Reshaping an antibody interface on a hemerythrin-like protein

The target is a hemerythrin-like metal-binding protein from Thermoanaerobacter, or possibly one domain of it. The site is a mostly helical surface that mixes charged, polar and hydrophobic side chains.

Target sequence: MKWTESLSVGNDYIDEQHKEWIRRINDLLEAYNQKRGKEKVGEAMEFVKEYTVTHFGAEQELMKKYKYPEYEIHKQIHDNFIKEVNELDEKIKKEGPTLTNLMTVNRTLVDWVLNHISKVDKKLGEYIKSQM

Starting antibody Fv: VH: EVQLQQSGTVLARPGASVKMSCKASGYTFTSSYMHWVKQRPGQGLEWIGTINAKLGVASYNQKFKGKAKLTAVTSASTAYMEVSSLTNEDSAVYYCTRNQLLSLPYFDYWGQGTSVTVSS VL: DVLMTQTPLSLPVSLGDQASISCRSSQSLVNQLGFNLLEWYLQKPGQSPKLLIYKASKRFSGVPDRFSGSGSGTDFTLKISRVEAEDLGVYYCFQSLNGFTFGGGTKLEIK

Predicted structure:
């Protein structure tokens, strides 16, 4: 995954967090590609999970500050994704870093994150700008 | 190296207010929450509240709503706490401590504490 | 409102003893990711608190391996395998899942 300006949501606070989120996901993909083993992939996944939850919390705090009308829908999207990430992590812990699990990482994390930023978070960014 | 330097000892009268500071260095101030913790003499730790140093949004323990006010000045890398309508129950050491924004919360660095004594 | 109850309130020990401190919360401390948001802090006399354990069982950097945390959900334990003089002070458990709450503290002291 690579940060480009097309991923900007028009809010520096959110954009900086998305850059770090992408960096952590890339570390996980690199651990897979370098075949660093179950322990190192597990550590990278933990960093992705921790950052995901705390980023969602910081973003939701920002939504509350600006009284974002779609807060509950956006939060539910976050909560559902966390469930999927937990299921993925359980598979990696049980089976190790397999090719099948790498394909699932790309679909569950990479594709989801890019789509979430481009569609859901851009709406939040536009709303915040309109309240300034 | 991360440091949290707190303002000095305060002697105050009942009914007054005190504003204490916590100056951060060695890290990006706006990348963290700053928390405040109260400890009365010979007693335990009590969480007062937190401020998002980037957003300026504060959240409080219900017990301290209206009693404590948290602010931050990003250009000075300094968090402040004002405690109002002082009584003897407010005599305590007050700590600032941080947790990094975007990490699970744990308090990795603490200030040295500010002693406040409220006496008639 | 999460209540945190520590036992015992005071724990007299001899140097070299094993010490065990209990912390119980009024509700589960397991977050959405399955982590227990439970920490242990030590406050030595005249000092600020210092982090020992986070996520219920992970030692913070520089903490000796004689300290171990265990437990899940509502029941947590801090163990010190061989107490040293530098371990004396007050131990606090702390939850950060719903608001922020310290336990009442356990004073570890020489008998």
């Amino acid at each position: 995954m690579k940060w480009t300006e097309s991923l900007s949501v028009g809010n520096d606070y959110i954009d900086e967090q998305h850059k770090e989120w992408i960096r952590r996901i890339n570390d996980l993909l690199e651990a897979y590609n370098q075949k660093r083993g179950k322990e190192k992939v597990g550590e990278a996944m933990e960093f992705v999970k921790e950052y995901t939850v705390t980023h969602f919390g910081a973003e939701q705090e920002l939504m509350k500050k600006y009284k974002y009308p779609e807060y509950e829908i956006h939060k539910q999207i976050h909560d559902n994704f966390i469930k999927e990430v937990n299921e993925l992590d359980e598979k990696i812990k049980k089976e190790g870093p397999t090719l099948t699990n790498l394909m699932t990482v790309n679909r569950t994390l990479v594709d989801w994150v890019l789509n979430h930023i481009s569609k859901v978070d851009k709406k939040l960014g536009e709303y915040i700008k309109s309240q300034m | 190296e991360v440091q949290l330097q707190q303002s000095g000892t305060v002697l105050a009268r009942p009914g007054a207010s005190v504003k204490m500071s916590c100056k951060a260095s060695g890290y990006t101030f706006t990348s963290s929450y700053m928390h405040w913790v109260k400890q009365r003499p010979g007693q335990g730790l009590e969480w007062i509240g937190t401020i998002n140093a980037k957003l300026g949004v504060a959240s409080y323990n219900q017990k301290f709503k209206g009693k404590a006010k948290l602010t931050a000045v990003t250009s000075a890398s300094t968090a402040y706490m004002e405690v109002s309508s002082l009584t003897n129950e407010d005599s305590a050491v007050y700590y600032c401590t941080r947790n990094q924004l975007l990490s699970l919360p744990y308090f990795d660095y603490w200030g040295q504490g500010t002693s406040v004594t409220v006496s008639s | 409102d999460v209540l945190m109850t520590q036992t015992p309130l005071s724990l007299p020990v001899s140097l070299g003893d094993q010490a065990s401190i209990s912390c119980r919360s009024s509700q589960s401390l397991v977050n959405q990711l399955g982590f227990n948001l439970l920490e242990w802090y030590l406050q030595k006399p005249g000092q600020s608190p210092k982090l020992l354990i986070y996520k219920a069982s992970k030692r913070f950097s520089g903490v000796p391996d004689r300290f171990s945390g265990s437990g899940s959900g509502t029941d947590f334990t801090l163990k010190i395998s061989r107490v040293e003089a530098e371990d004396l002070g007050v131990y606090y458990c702390f939850q950060s899942l719903n608001g922020f709450t310290f336990g009442g503290g356990t004073k570890l002291e020489i008998k």

Every structure and binding verdict here comes from computation rather than experiment. Antibody residues carry HC or LC for heavy or light chain, numbered sequentially along each, and unprefixed residues belong to the target. Each candidate is compared with the parent, the best design so far.

At the start, the HC loops lie against Tyr13, Gln17, Glu61 and Lys65, the LC loops reach Lys49, Val53 and Ile82, and both chains meet Glu50.

The first candidate combines HC Leu55 to Ala, HC Val57 to Leu and LC Lys55 to Thr, and appears to greatly impair predicted binding. In the parent, HC Leu55 rests on Tyr13 and Leu62, HC Val57 touches Lys65, and LC Lys55 forms salt bridges with Glu46 and Glu50. The candidate cannot be placed reliably, perhaps because it gives up both hydrophobic bulk and a complementary charge.

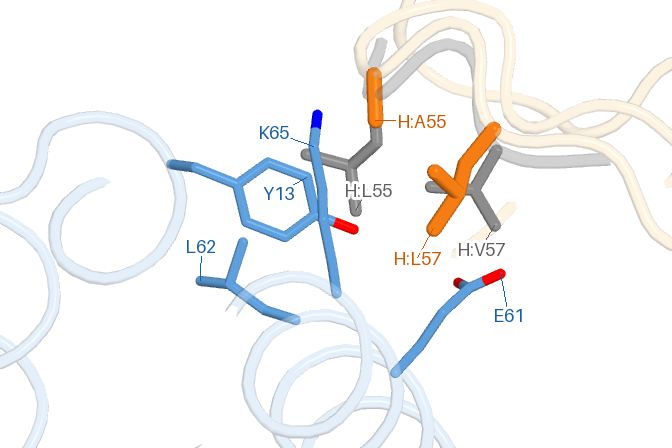
HC Leu55 to Ala and HC Val57 to Leu, overlaid on the parent's pose near Tyr13, Leu62 and Lys65, with old side chains gray, new ones orange and target residues blue. Throughout, dashed lines are the polar contacts of just the one model drawn; a bond that most other predictions lack is treated as absent in the text.

With HC Lys54 to Tyr and LC Leu33 to Phe, the antibody is predicted to engage the target less strongly than the parent. HC Tyr54 keeps the contact with Tyr13, while LC Phe33 extends beyond Lys49 and Val53 to Ile82, Val85 and Asn86. HC Leu55 trades Tyr13 for Glu61 and Lys65, but the contacts don't clearly explain the decline.

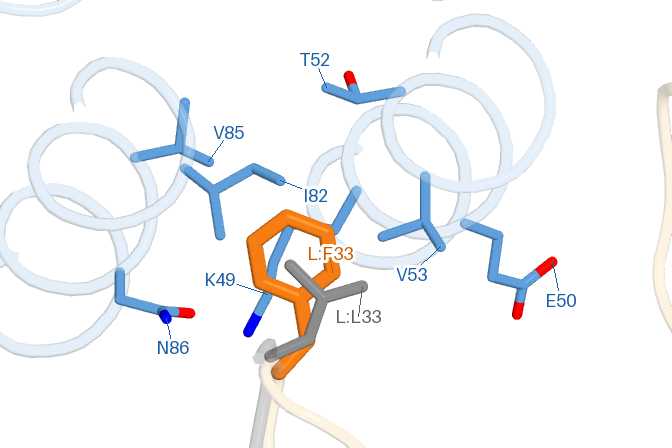
LC Leu33 to Phe beside Lys49, Val53, Ile82 and Val85.

Next come HC Pro105 to Val, LC Gln32 to Asn and LC Leu33 to Phe. The expected effect on affinity is beneficial, making this the new parent. LC Phe33 again spreads across the hydrophobic patch, also reaching Thr52, and its backbone hydrogen-bonds to Lys49. LC Asn32 preserves the contact with Ile82 and backbone bond to Asn86, while LC Lys55 loses Glu46. HC 105 has no lasting contact either way, though replacing proline may relax the loop. Since the same phenylalanine just appeared in a losing candidate, its companions probably matter.

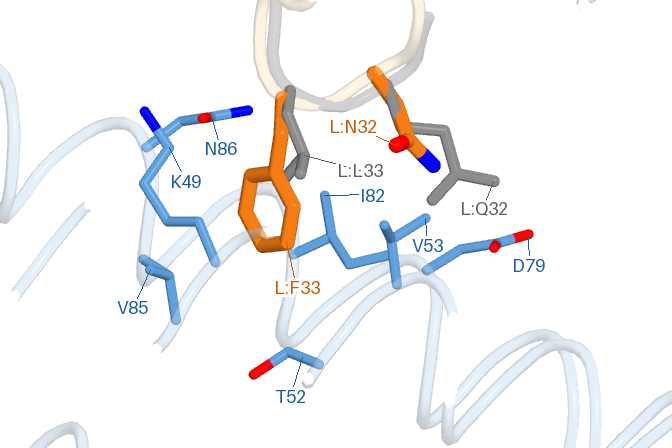
LC Leu33 to Phe and LC Gln32 to Asn near Val53, Ile82 and Asn86.

For predicted binding, HC Lys54 to Arg with LC Asn31 to Ser is detrimental. HC Arg54 stays against Tyr13 and adds a salt bridge to Glu16, while LC Ser31 loses the asparagine's faint touch on Val53. Surface salt bridges compete with water, which may be why this one doesn't rescue the pair.

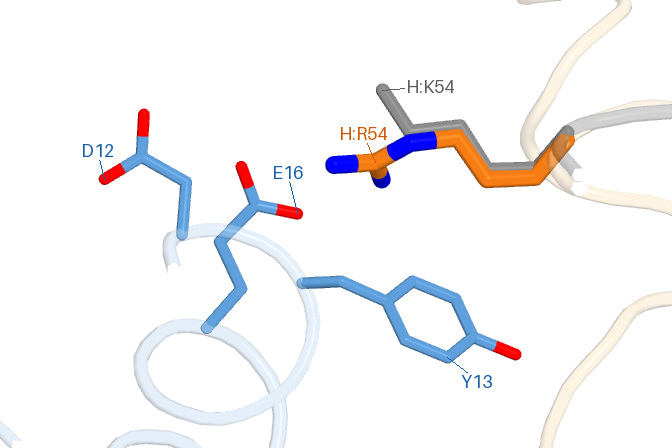
HC Lys54 to Arg beside Asp12, Tyr13 and Glu16.

If HC Leu104 to Val, LC Asn31 to Leu and LC Phe33 to Trp are applied, predicted binding falls sharply. No dependable arrangement emerges. Valine may be too short to lie along Glu50 as HC Leu104 does, or tryptophan too large for the space between Val53 and Ile82.

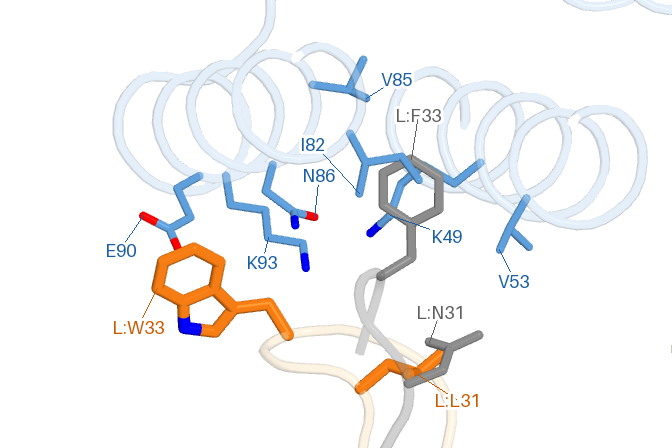
LC Phe33 to Trp and LC Asn31 to Leu, overlaid on the parent's pose near Lys49, Val53 and Ile82.

HC Lys54 to Tyr with HC Val57 to Thr appears to improve predicted binding, and both are carried forward. HC Tyr54 sets a ring against Tyr13 where the lysine lay. Threonine resembles valine in shape but has a hydroxyl, so HC Thr57 keeps Lys65 and adds a hydrogen bond to Glu61. HC Leu104 gains a backbone bond to Glu50 as HC Leu102 loses one to Thr54. The tyrosine has now both won and lost, so it can't claim the credit alone.

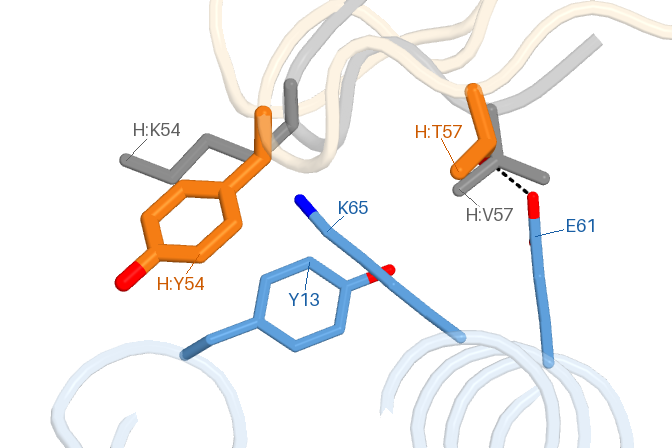
HC Val57 to Thr and HC Lys54 to Tyr with Tyr13, Glu61 and Lys65.

A candidate carrying HC Tyr54 to Asp, HC Leu104 to Arg and HC Val105 to Leu is predicted to bind far less strongly. Its placement is too uncertain to assign contacts. Aspartate puts a negative charge near Asp12 and Glu16, a plausible penalty. Arginine might seem a natural partner for Glu50, but it replaces a leucine nestled against both Glu50 and Thr54.

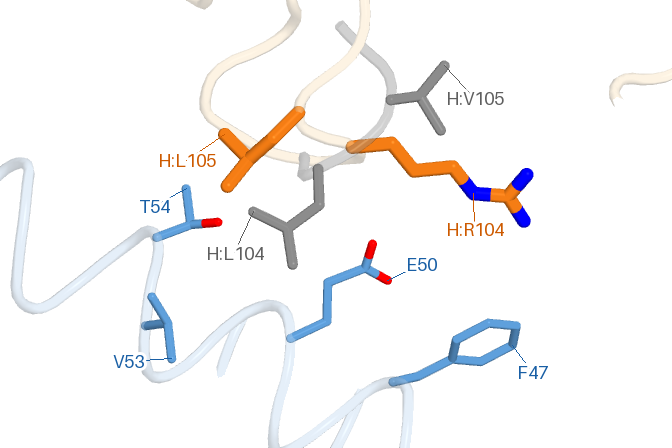
HC Leu104 to Arg and HC Val105 to Leu near Glu50, Val53 and Thr54.

The expected effect of HC Leu55 to Ala, LC Asn32 to Gln and LC Lys55 to Arg on affinity is strongly detrimental. HC Ala55 keeps the backbone bond to Lys65 but loses the leucine's packing against Tyr13, Glu61, Leu62 and Lys65. LC Gln32 changes no contacts, LC Arg55 switches the salt bridge from Glu50 to Glu46, and HC Leu102 slips off Gln17, Thr54 and His55. Lost packing seems the likeliest cause.

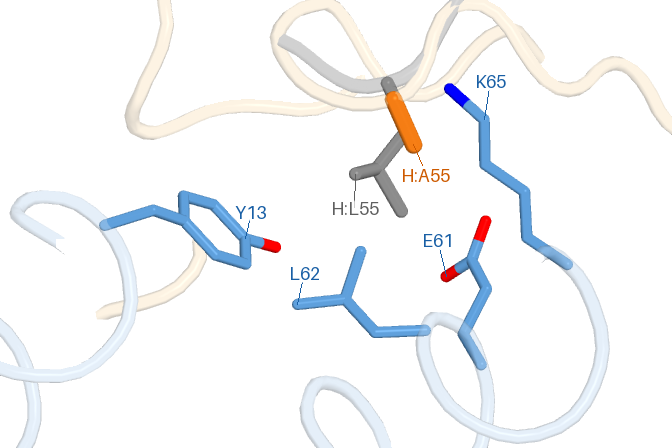
HC Leu55 to Ala among Tyr13, Glu61, Leu62 and Lys65.

For modelled binding, HC Ser31 to Tyr with HC Leu101 to Met is a setback. HC Tyr31 reaches Glu16, where serine made no stable contact, and HC Met101 keeps the leucine's contact with Tyr13. Methionine's flexibility may carry a cost, but the contacts offer no explanation.

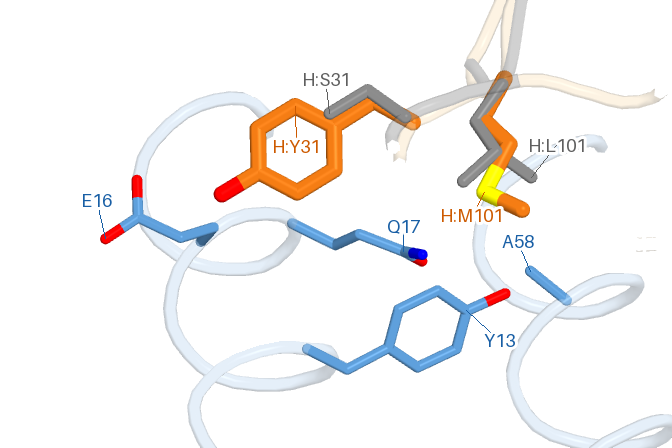
HC Leu101 to Met and HC Ser31 to Tyr near Tyr13, Glu16 and Gln17.

Pair HC Ser31 to Tyr with HC Phe107 to Gly, and predicted binding goes up, giving a new parent. HC Tyr31 now covers Tyr13 as well as Glu16. HC Leu102 regains its backbone bond to Thr54 and HC Leu104 reaches Val53, although HC Thr57 loses its bond to Glu61. HC 107 has no lasting target contact before or after, so glycine may help by letting the loop settle. The previous candidate shares the tyrosine, suggesting that its partner mutation decides the outcome.

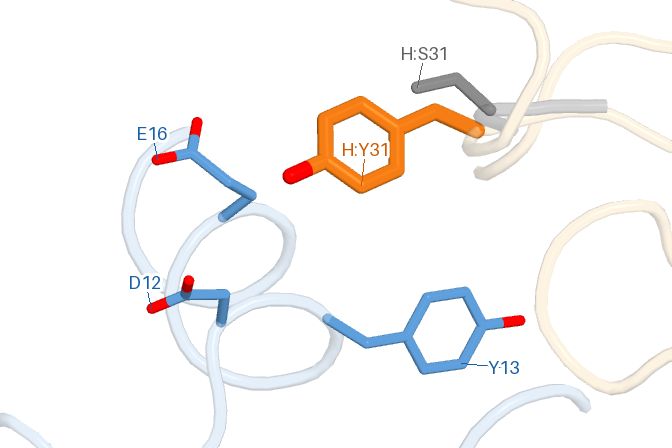
HC Ser31 to Tyr beside Asp12, Tyr13 and Glu16.

HC Leu55 to Asp, HC Thr57 to Ser and HC Leu104 to Trp together appear to badly impair predicted binding, leaving no trustworthy model of the complex. Aspartate brings charge to the leucine's seat beside Leu62 and the acidic Glu61. Tryptophan may overfill the space by Glu50, Val53 and Thr54.

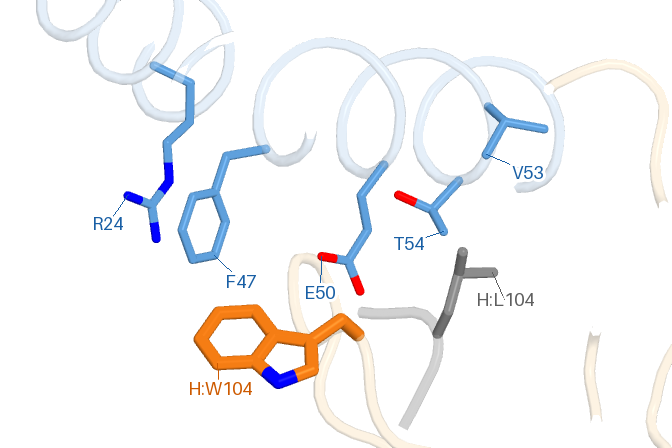
HC Leu104 to Trp, overlaid on the parent's pose near Glu50, Val53 and Thr54.

With HC Tyr31 to Lys, HC Leu101 to Gln and HC Leu104 to Thr, the antibody is predicted to engage much more weakly. HC Lys31 holds neither Tyr13 nor Glu16, and HC Gln101 keeps Tyr13 but loses Gln17. HC Thr104 adds a hydrogen bond to Glu50 while giving up Val53 and Thr54. That polar gain apparently cannot repay the lost packing.

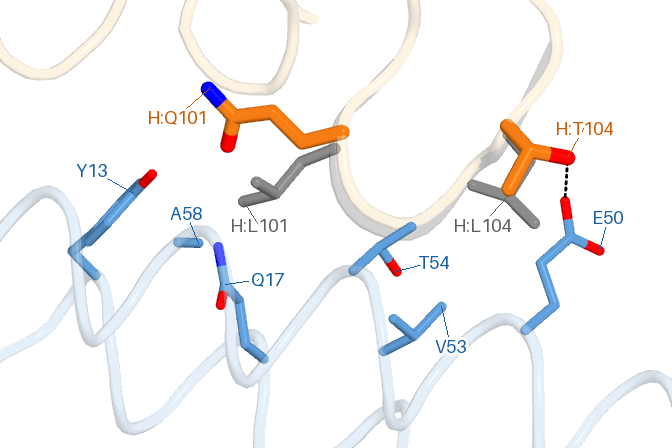
HC Leu104 to Thr and HC Leu101 to Gln with Tyr13, Gln17, Glu50 and Thr54.

Next are HC Ser103 to Leu and LC Phe33 to Gln, whose expected effect on affinity is a large loss. HC Leu103 drops the serine's light contact with Glu50 and Thr54. LC Gln33 hydrogen-bonds to Asn86 and, through its backbone, Lys49, but leaves Thr52, Ile82 and Val85. An amide is probably a poor cover for this hydrophobic patch.

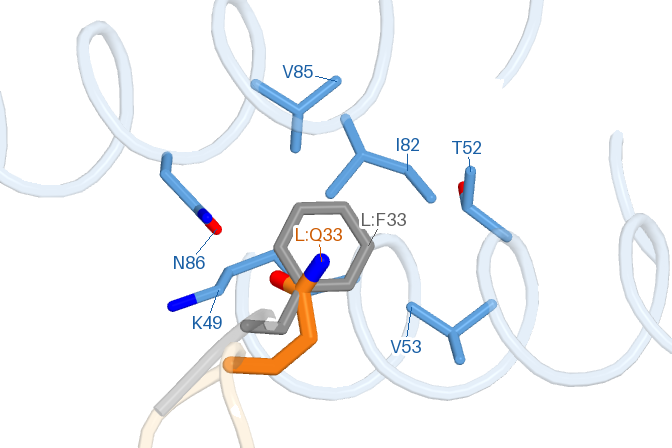
LC Phe33 to Gln near Lys49, Ile82, Val85 and Asn86.

For predicted binding, HC Tyr33 to Arg with LC Phe33 to Leu is very detrimental. HC Arg33 replaces the tyrosine's packing and hydrogen bond at Glu61 with a salt bridge, and nearby HC Tyr31 loses Tyr13 and Glu16. LC Leu33 gives up Thr52 and Asn86 but still covers Val53, Ile82 and Val85. That makes the arginine the likelier culprit, though it is never tested alone.

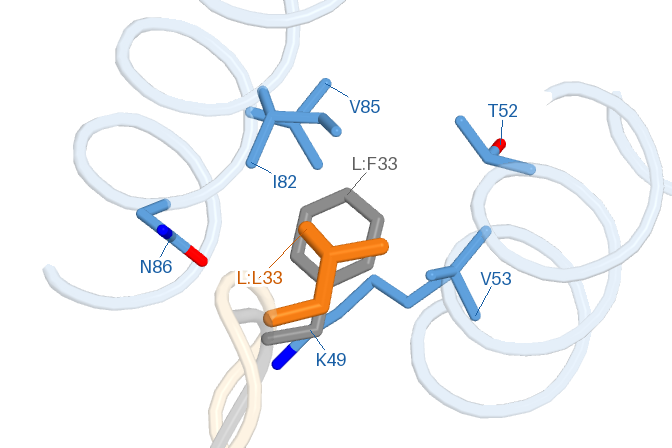
LC Phe33 to Leu beside Lys49, Val53, Ile82 and Val85.

If HC Leu55 to Phe and HC Leu104 to Val are applied, predicted binding goes down. HC Phe55 keeps Leu62 and Lys65 and reaches Tyr13, but loses Glu61 and the backbone bond to Lys65. HC Val104 still touches Glu50, without the backbone bond or the reach to Val53 and Thr54. Shape seems to matter here as well as hydrophobicity.

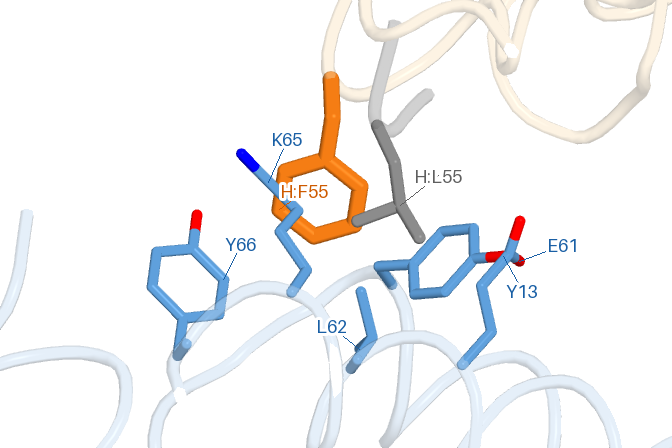
HC Leu55 to Phe among Tyr13, Glu61, Leu62 and Lys65.

HC Asn99 to Gln with LC Phe33 to Ile appears to improve predicted binding, and both are kept. HC 99 has no lasting target contact in either form. LC Ile33 holds Lys49, Val53 and Ile82 and makes a backbone bond to Lys49, but relinquishes Thr52, Val85 and Asn86. HC Leu102 regains its packing against Thr54. Leucine made similar LC 33 contacts in a losing candidate, so those alone don't explain the gain.

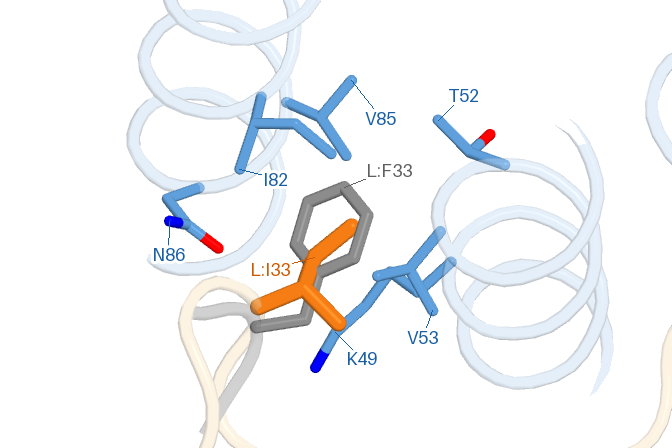
LC Phe33 to Ile near Lys49, Val53 and Ile82.

That candidate is the best overall, with a confidently modelled interface and far better predicted binding than the start. It carries HC Ser31 to Tyr, HC Lys54 to Tyr, HC Val57 to Thr, HC Asn99 to Gln, HC Pro105 to Val, HC Phe107 to Gly, LC Gln32 to Asn and LC Leu33 to Ile.

Final sequence: VH: EVQLQQSGTVLARPGASVKMSCKASGYTFTYSYMHWVKQRPGQGLEWIGTINAYLGTASYNQKFKGKAKLTAVTSASTAYMEVSSLTNEDSAVYYCTRQQLLSLVYGDYWGQGTSVTVSS VL: DVLMTQTPLSLPVSLGDQASISCRSSQSLVNNIGFNLLEWYLQKPGQSPKLLIYKASKRFSGVPDRFSGSGSGTDFTLKISRVEAEDLGVYYCFQSLNGFTFGGGTKLEIK

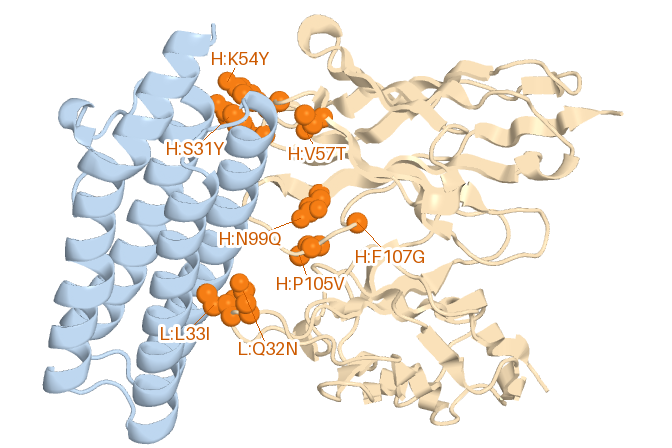
The final complex, with the target pale blue, the antibody pale orange and side chains that differ from the start as orange spheres.

What does this target want? With the caveat that every mutation was tested in combination, the predictions favor close packing supported by hydrogen bonds. Around Tyr13, that means tyrosines at HC 31 and HC 54 and leucine at HC 101. At Glu61, HC Tyr33 and HC Asn52 supply hydrogen bonds, with HC Thr57 alongside against Lys65. Leucine is favored at HC 55, against Leu62 and Lys65, and at HC 104, against Glu50 and Thr54, since every candidate replacing either loses. HC Leu102, never mutated, spans Gln17, Glu20, Tyr51, Thr54 and His55.

On the light chain, the predictions favor a hydrophobic residue such as isoleucine or phenylalanine at LC 33, with LC Asn32 beside Ile82, LC Phe35 against Glu46, Lys49 and Glu50, and LC Lys55 paired with Glu50. Loop positions without steady contacts, HC 99, HC 105 and HC 107, also change in winning candidates and deserve attention. The predictions argue against shrinking the key leucines, putting tryptophan at HC 104 or LC 33, and trading packing for a charge or polar group simply because the target offers a partner.